Target, a putative nuclease: MATTPEGRVKNRLKAMLKKLNVWYYMPQAGPFGRAGIPDLILIVEGRFVGVECKADRRKKPTPLQVTAMQQIEDAGGKCFVVCDYDTQDELERWITDASDTEGSRFST

Starting nanobody, numbered sequentially along the chain: QVQLVESGGALVQPGGSLRLSCAASGFTVSDLAMRWYRQAPGKEREWVAGMRLLGNSISYEDSVKGRFTISRDDARNTVYLQMNSLKPEDTAVYYCNVYIGRKYWGQGTQVTVSS

All structures and binding outcomes below were predicted by computer, and none was measured.

## Round 1

D31W and R35N altered CDR1, where Asp31 grazed target Lys19 and Arg35 hydrogen-bonded to the backbone of target Thr96. The pair was predicted to weaken binding. No reliable complex emerged, possibly because asparagine was too short to replace arginine.

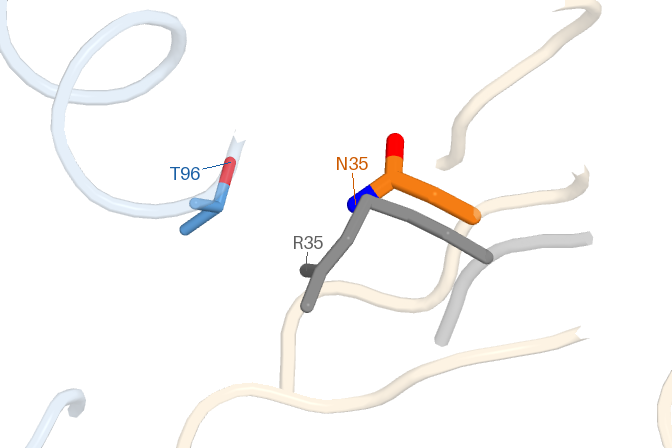
R35N near target Thr96, with the old side chain gray, the new one orange and target residues blue. Dashes in these pictures mark polar contacts in a single prediction; the description keeps to bonds found in a majority of the models.

## Round 2

Y99R replaced a CDR3 tyrosine that lay against target Glu45, Ile95 and Thr96. The calculation strongly disfavored it and gave no dependable binding mode. Despite the nearby glutamate, this partly nonpolar patch apparently suited a ring better than a positive charge.

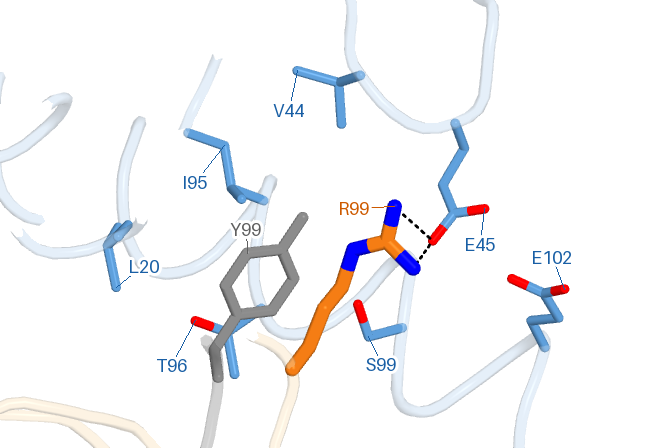
Y99R with target Glu45, Ile95 and Thr96.

## Round 3

D31L changed the residue skirting target Lys19, while R52H removed a CDR2 arginine that formed a salt bridge with target Asp89 but sat near the like-charged Arg93. Together they were expected to reduce affinity sharply. The complex was too uncertain to implicate either mutation.

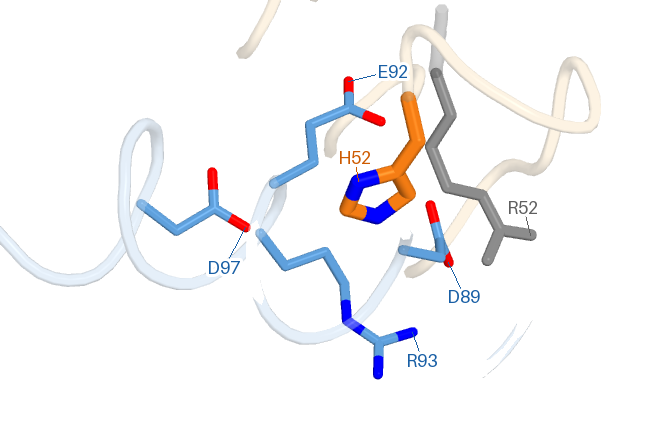
R52H with target Asp89, Glu92 and Arg93.

## Round 4

R52F replaced the same arginine, and L54S shortened a leucine touching target Tyr85, Gln88 and Asp89. The modelled interface improved, and this variant became the template for further mutations.

Phe52 rested against target Asp89, Glu92 and Arg93, while Ser54 kept the Tyr85 contact and hydrogen-bonded to Asp89. Binder Arg35 gained a salt bridge to target Glu92. Relief of repulsion from Arg93 and a new polar partner for Asp89 may both have contributed.

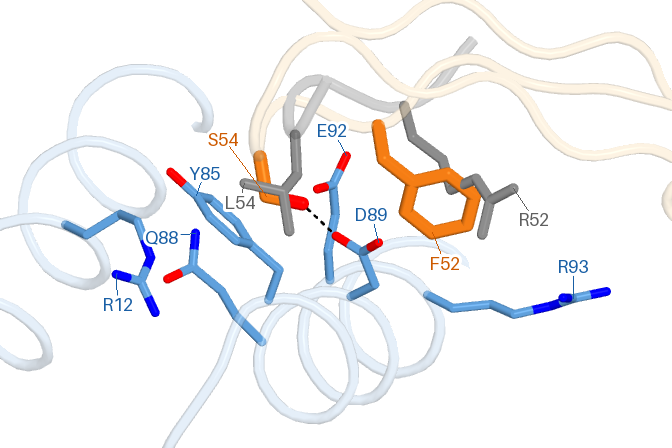
R52F and L54S with target Tyr85, Asp89, Glu92 and Arg93.

## Round 5

Y99K replaced the tyrosine, which now contacted target Leu20, Ile95 and Thr96. It was predicted to be very harmful, and no credible complex formed. As with arginine, a flexible, charged chain probably made a poor cover for these nonpolar surfaces.

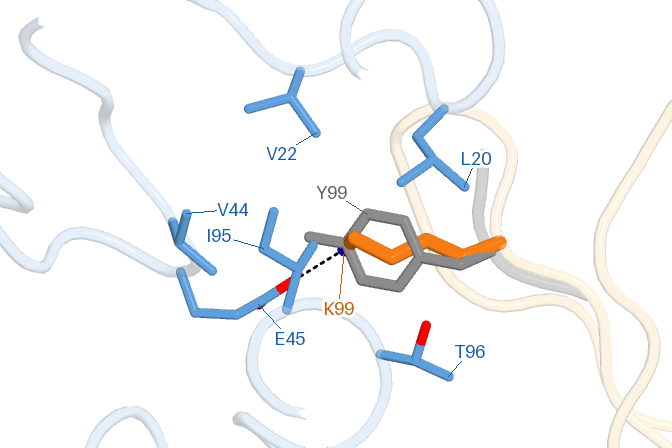
Y99K with target Leu20, Ile95 and Thr96.

## Round 6

G55P changed a CDR2 glycine at the edge of target Tyr85, and Y99F removed the hydroxyl from the ring beside target Ile95. The calculation favored the pair, and both were carried forward.

Pro55 settled against Tyr85, Phe99 additionally reached target Val22 and Glu45, and binder Ser57 gained a hydrogen bond to target Asp89. A stiffer loop or broader ring contact could explain the gain.

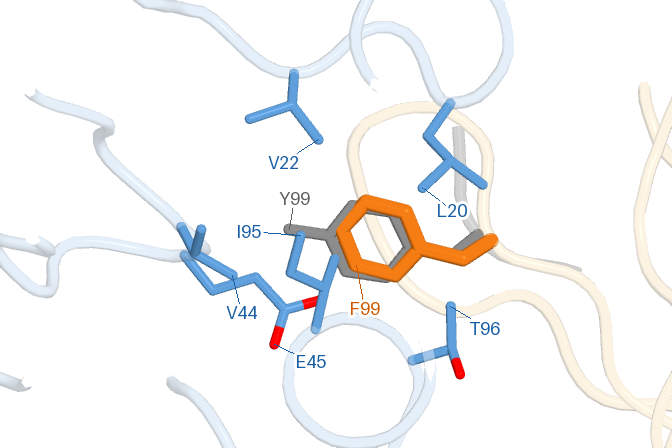
Y99F with target Leu20, Val22, Glu45, Ile95 and Thr96.

## Round 7

L32Q replaced a CDR1 leucine leaning on target Lys19. It was expected to enhance affinity and joined the template. Gln32 made only slight contact with Lys19, so packing did not explain the gain, although a polar amide may better suit a charged neighbor.

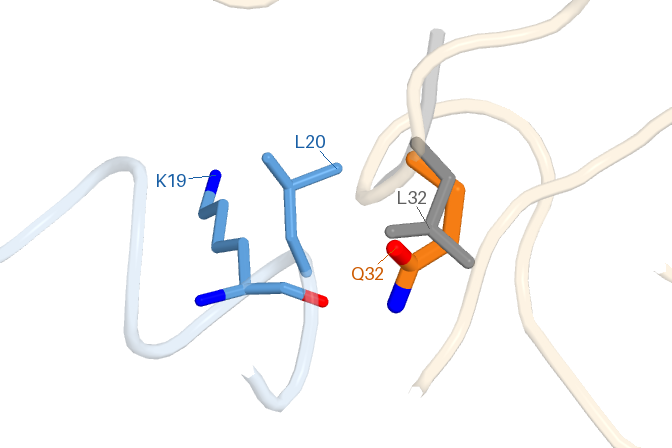
L32Q with target Lys19 and Leu20.

## Round 8

D31P, L53I and K103R were combined. Asp31 brushed target Lys19, Leu53 contacted target Met16, Lys19, Leu20 and Glu92, and Lys103 in CDR3 hydrogen-bonded to the backbone of target Asp97. The combination was predicted to weaken binding greatly. With no trustworthy structure, the cause remained unresolved.

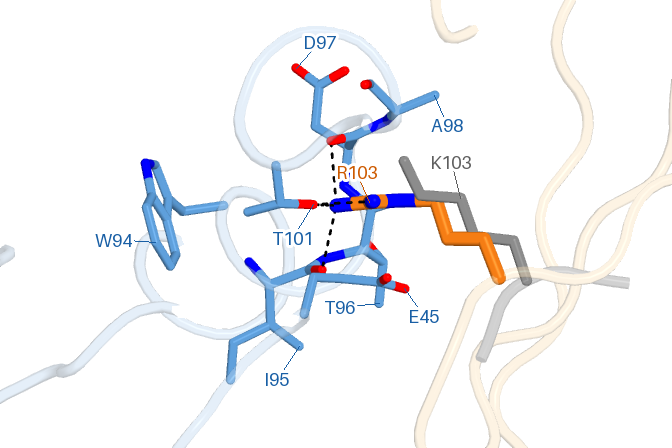
K103R with target Thr96, Asp97 and Ala98.

## Round 9

K103H alone replaced the lysine lying along target Asp97, Ala98 and Asp100. It was predicted to be harmless, without a clear gain, and the template was retained. His103 hydrogen-bonded to the backbone of target Thr96 instead of Asp97, apparently an even exchange.

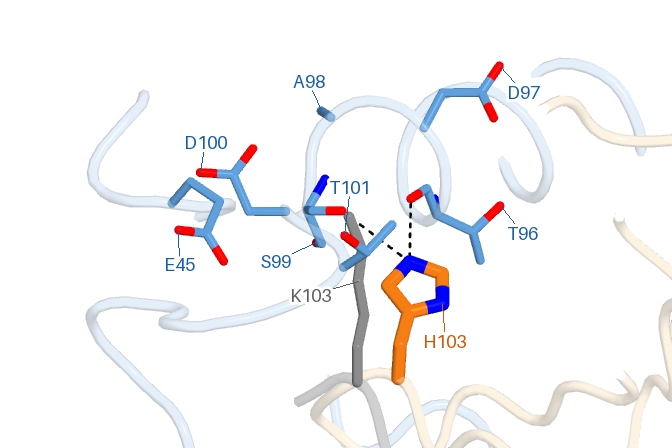
K103H with target Thr96, Asp97 and Thr101.

## Round 10

R35G removed the arginine bonded to target Glu92 and Thr96, and F99L replaced the ring on target Leu20, Ile95 and Thr96. The modelled interface deteriorated severely, leaving no well-defined complex. Glycine could supply neither polar bond and leucine offered less surface, so either loss may have mattered.

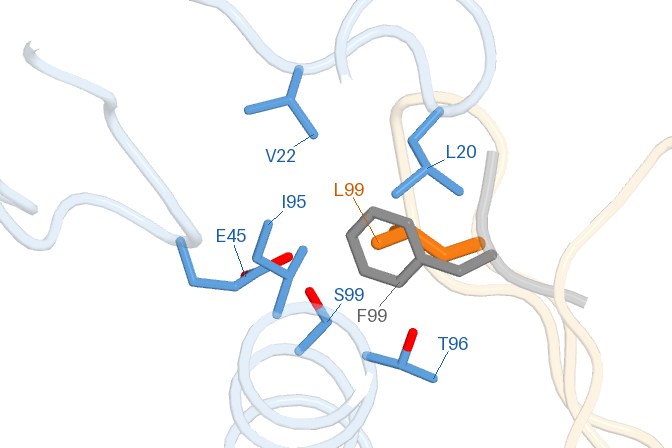
F99L with target Leu20, Ile95 and Thr96.

## Round 11

S57Y enlarged the CDR2 serine that hydrogen-bonded to target Asp89. A large reduction in affinity was predicted, and the nanobody could not be placed reliably. Tyrosine was probably too bulky to position its hydroxyl as serine had.

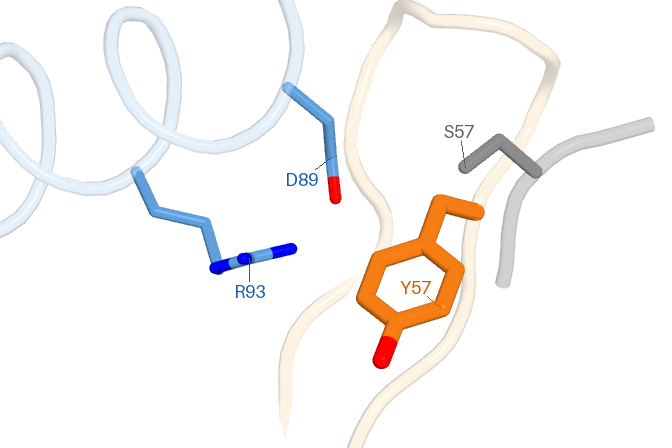
S57Y with target Asp89 and Arg93.

## Round 12

N97W, F99V and I100L reshaped CDR3. Beside the well-seated Phe99, Asn97 lightly touched target Thr96, and Ile100 skimmed target Lys19, Leu20 and Asn21. The set was strongly disfavored by the calculation.

Trp97 lay against Thr96, but Val99 only grazed the target, Leu100 lost steady contact, and the backbone hydrogen bond between binder Gly101 and target Leu20 disappeared. The new ring seemingly could not compensate for the loosened loop.

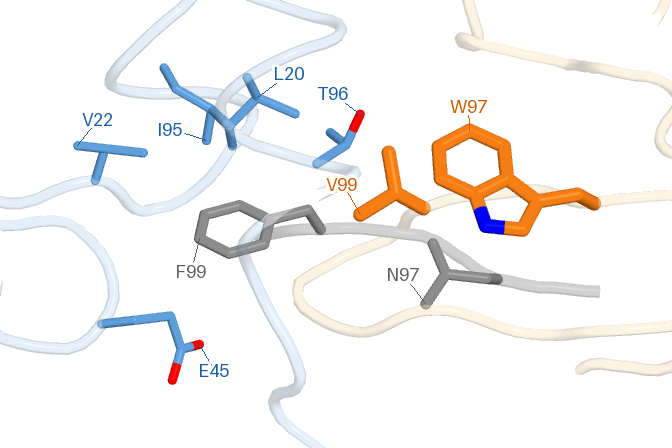
F99V and N97W with target Leu20, Ile95 and Thr96.

## Round 13

F52Y added a hydroxyl to the ring on target Asp89, Glu92 and Arg93, while L53V shortened the leucine reaching target Met16. The modelled interface deteriorated markedly.

Tyr52 lost Asp89 and Val53 lost Met16. The bonds from binder Arg35 to target Glu92 and from binder Ser57 to Asp89 also broke, suggesting that these small changes had shifted a closely fitted region.

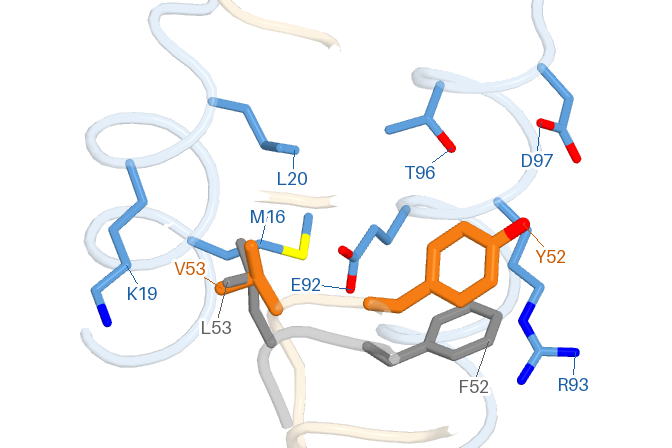
F52Y and L53V with target Met16, Leu20, Glu92 and Arg93.

## Round 14

F52L, L53V and F99M reduced three nonpolar residues, which respectively contacted target Arg93, Met16 and Ile95, among others. They were predicted to be highly harmful together. No convincing complex remained, plausibly because too much packing surface had been removed.

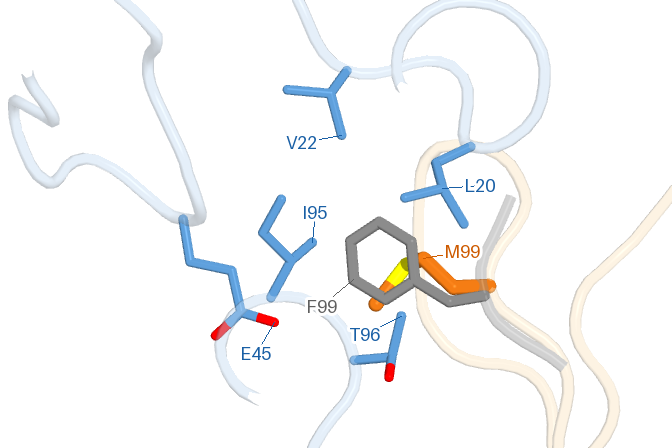
F99M laid onto the template's pose, with target Leu20, Ile95 and Thr96.

## Round 15

N56G changed a CDR2 residue with no stable target contact, F99Y restored the tyrosine beside target Ile95, and K103H again replaced the lysine bonded to target Asp97. The combination was predicted to strengthen binding and became the template.

Tyr99 contacted target Ile95 and Thr96, His103 contacted Thr96 and Ala98, and binder framework Arg45 gained a hydrogen bond to the Ala98 backbone. Gly56 stayed clear of the target but may have eased the loop's turn. Because K103H alone had been neutral, the gain probably required at least one other mutation.

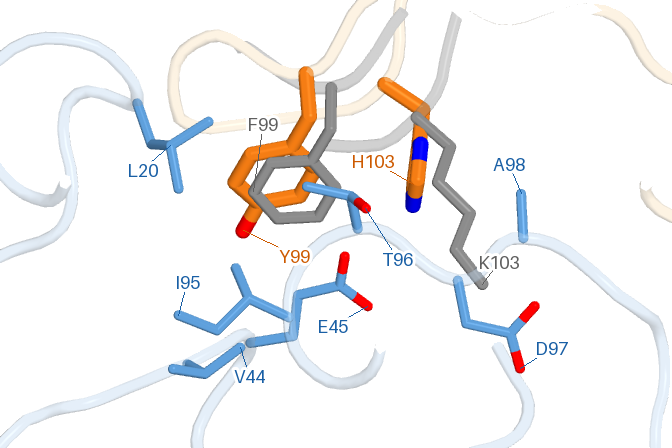
F99Y and K103H with target Ile95, Thr96 and Ala98.

## Round 16

F52R and H103K restored two starting residues, replacing rings that lay against target Arg93 and Ala98, respectively. The calculation disfavored this by a wide margin.

Arg52 sat near Arg93 without regaining its salt bridge, Lys103 moved to target Glu45, and binder Ser54 and Pro55 left target Tyr85. Charge repulsion may have displaced CDR2, although the two effects were not separated.

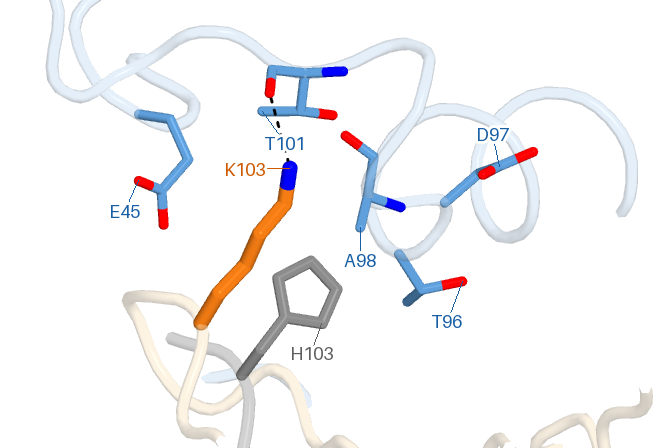
H103K with target Glu45, Thr96 and Ala98.

## Round 17

F52N, S54R and S57G changed three residues contacting target Asp89, the two serines through hydrogen bonds. The set was expected to reduce affinity.

Arg54 formed a salt bridge with Asp89, but Asn52 touched only target Glu92, Gly57 made no lasting contact, and binder Pro55 left target Tyr85. The new charge pair apparently did not offset those losses.

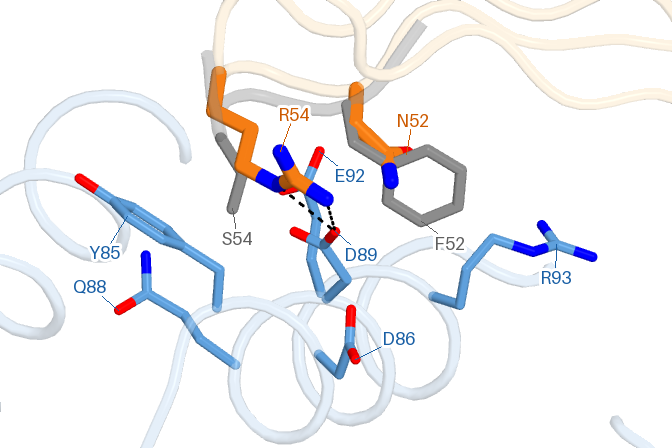
F52N and S54R with target Tyr85, Asp89, Glu92 and Arg93.

## Round 18

L53I altered the leucine beside target Met16 and Leu20, S59I replaced a serine grazing target Arg93, and N97D changed a residue now lacking steady contact. Predicted binding was essentially unchanged, and the template stood.

Ile53 lost Leu20 but kept target Met16, Lys19 and Glu92, while Ile59 and Asp97 remained peripheral. This tolerance suggested that L53I alone had not caused the result in round 8.

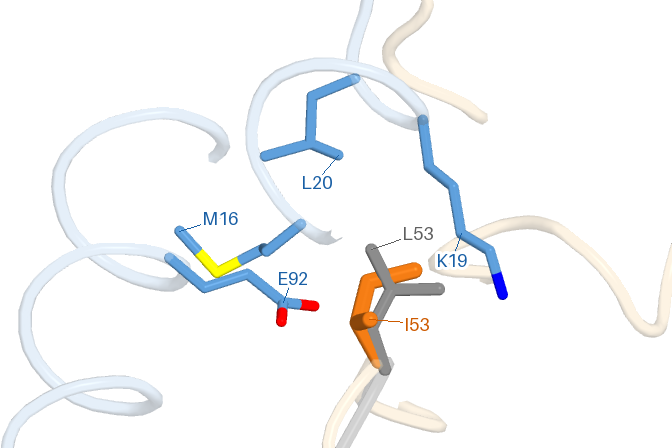
L53I with target Met16, Lys19, Leu20 and Glu92.

## Final design and target preferences

The best design came from round 15: QVQLVESGGALVQPGGSLRLSCAASGFTVSDQAMRWYRQAPGKEREWVAGMFLSPGSISYEDSVKGRFTISRDDARNTVYLQMNSLKPEDTAVYYCNVYIGRHYWGQGTQVTVSS

It carried L32Q, R52F, L54S, G55P, N56G and K103H, and was predicted to bind far more strongly than the starting nanobody, with a confidently modelled interface.

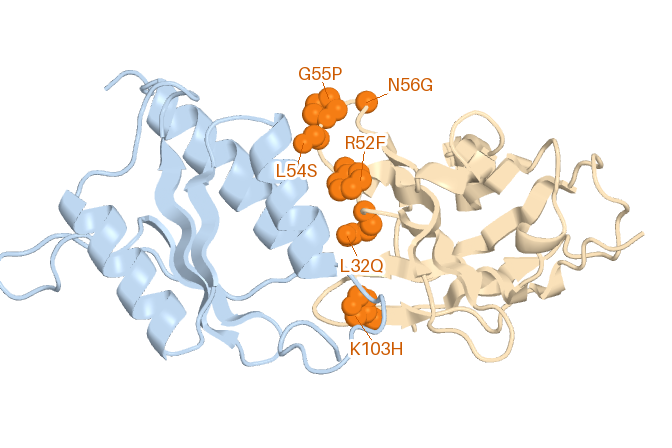
The final complex, with the target pale blue, the binder pale orange and side chains differing from the start as orange spheres.

The predictions favored an aromatic ring at binder position 99, over target Ile95 and Thr96, and a neutral phenylalanine at 52, across target Asp89, Glu92 and Arg93. Leucine or isoleucine at 53 reached target Met16. Around these, the preferred designs used Arg35 to bridge target Glu92 and Thr96, small serines at 54 and 57 to bond with Asp89, Pro55 against Tyr85, and polar Gln32 beside Lys19. Position 103 accepted lysine or histidine.

The clearest features to avoid, each disfavored as a single mutation, were a positive charge at 99 and a bulky tyrosine at 57. Shortening Arg35, replacing Phe52, placing valine at 53 or using an aliphatic residue at 99 also accompanied weaker predicted binding, but only alongside other mutations.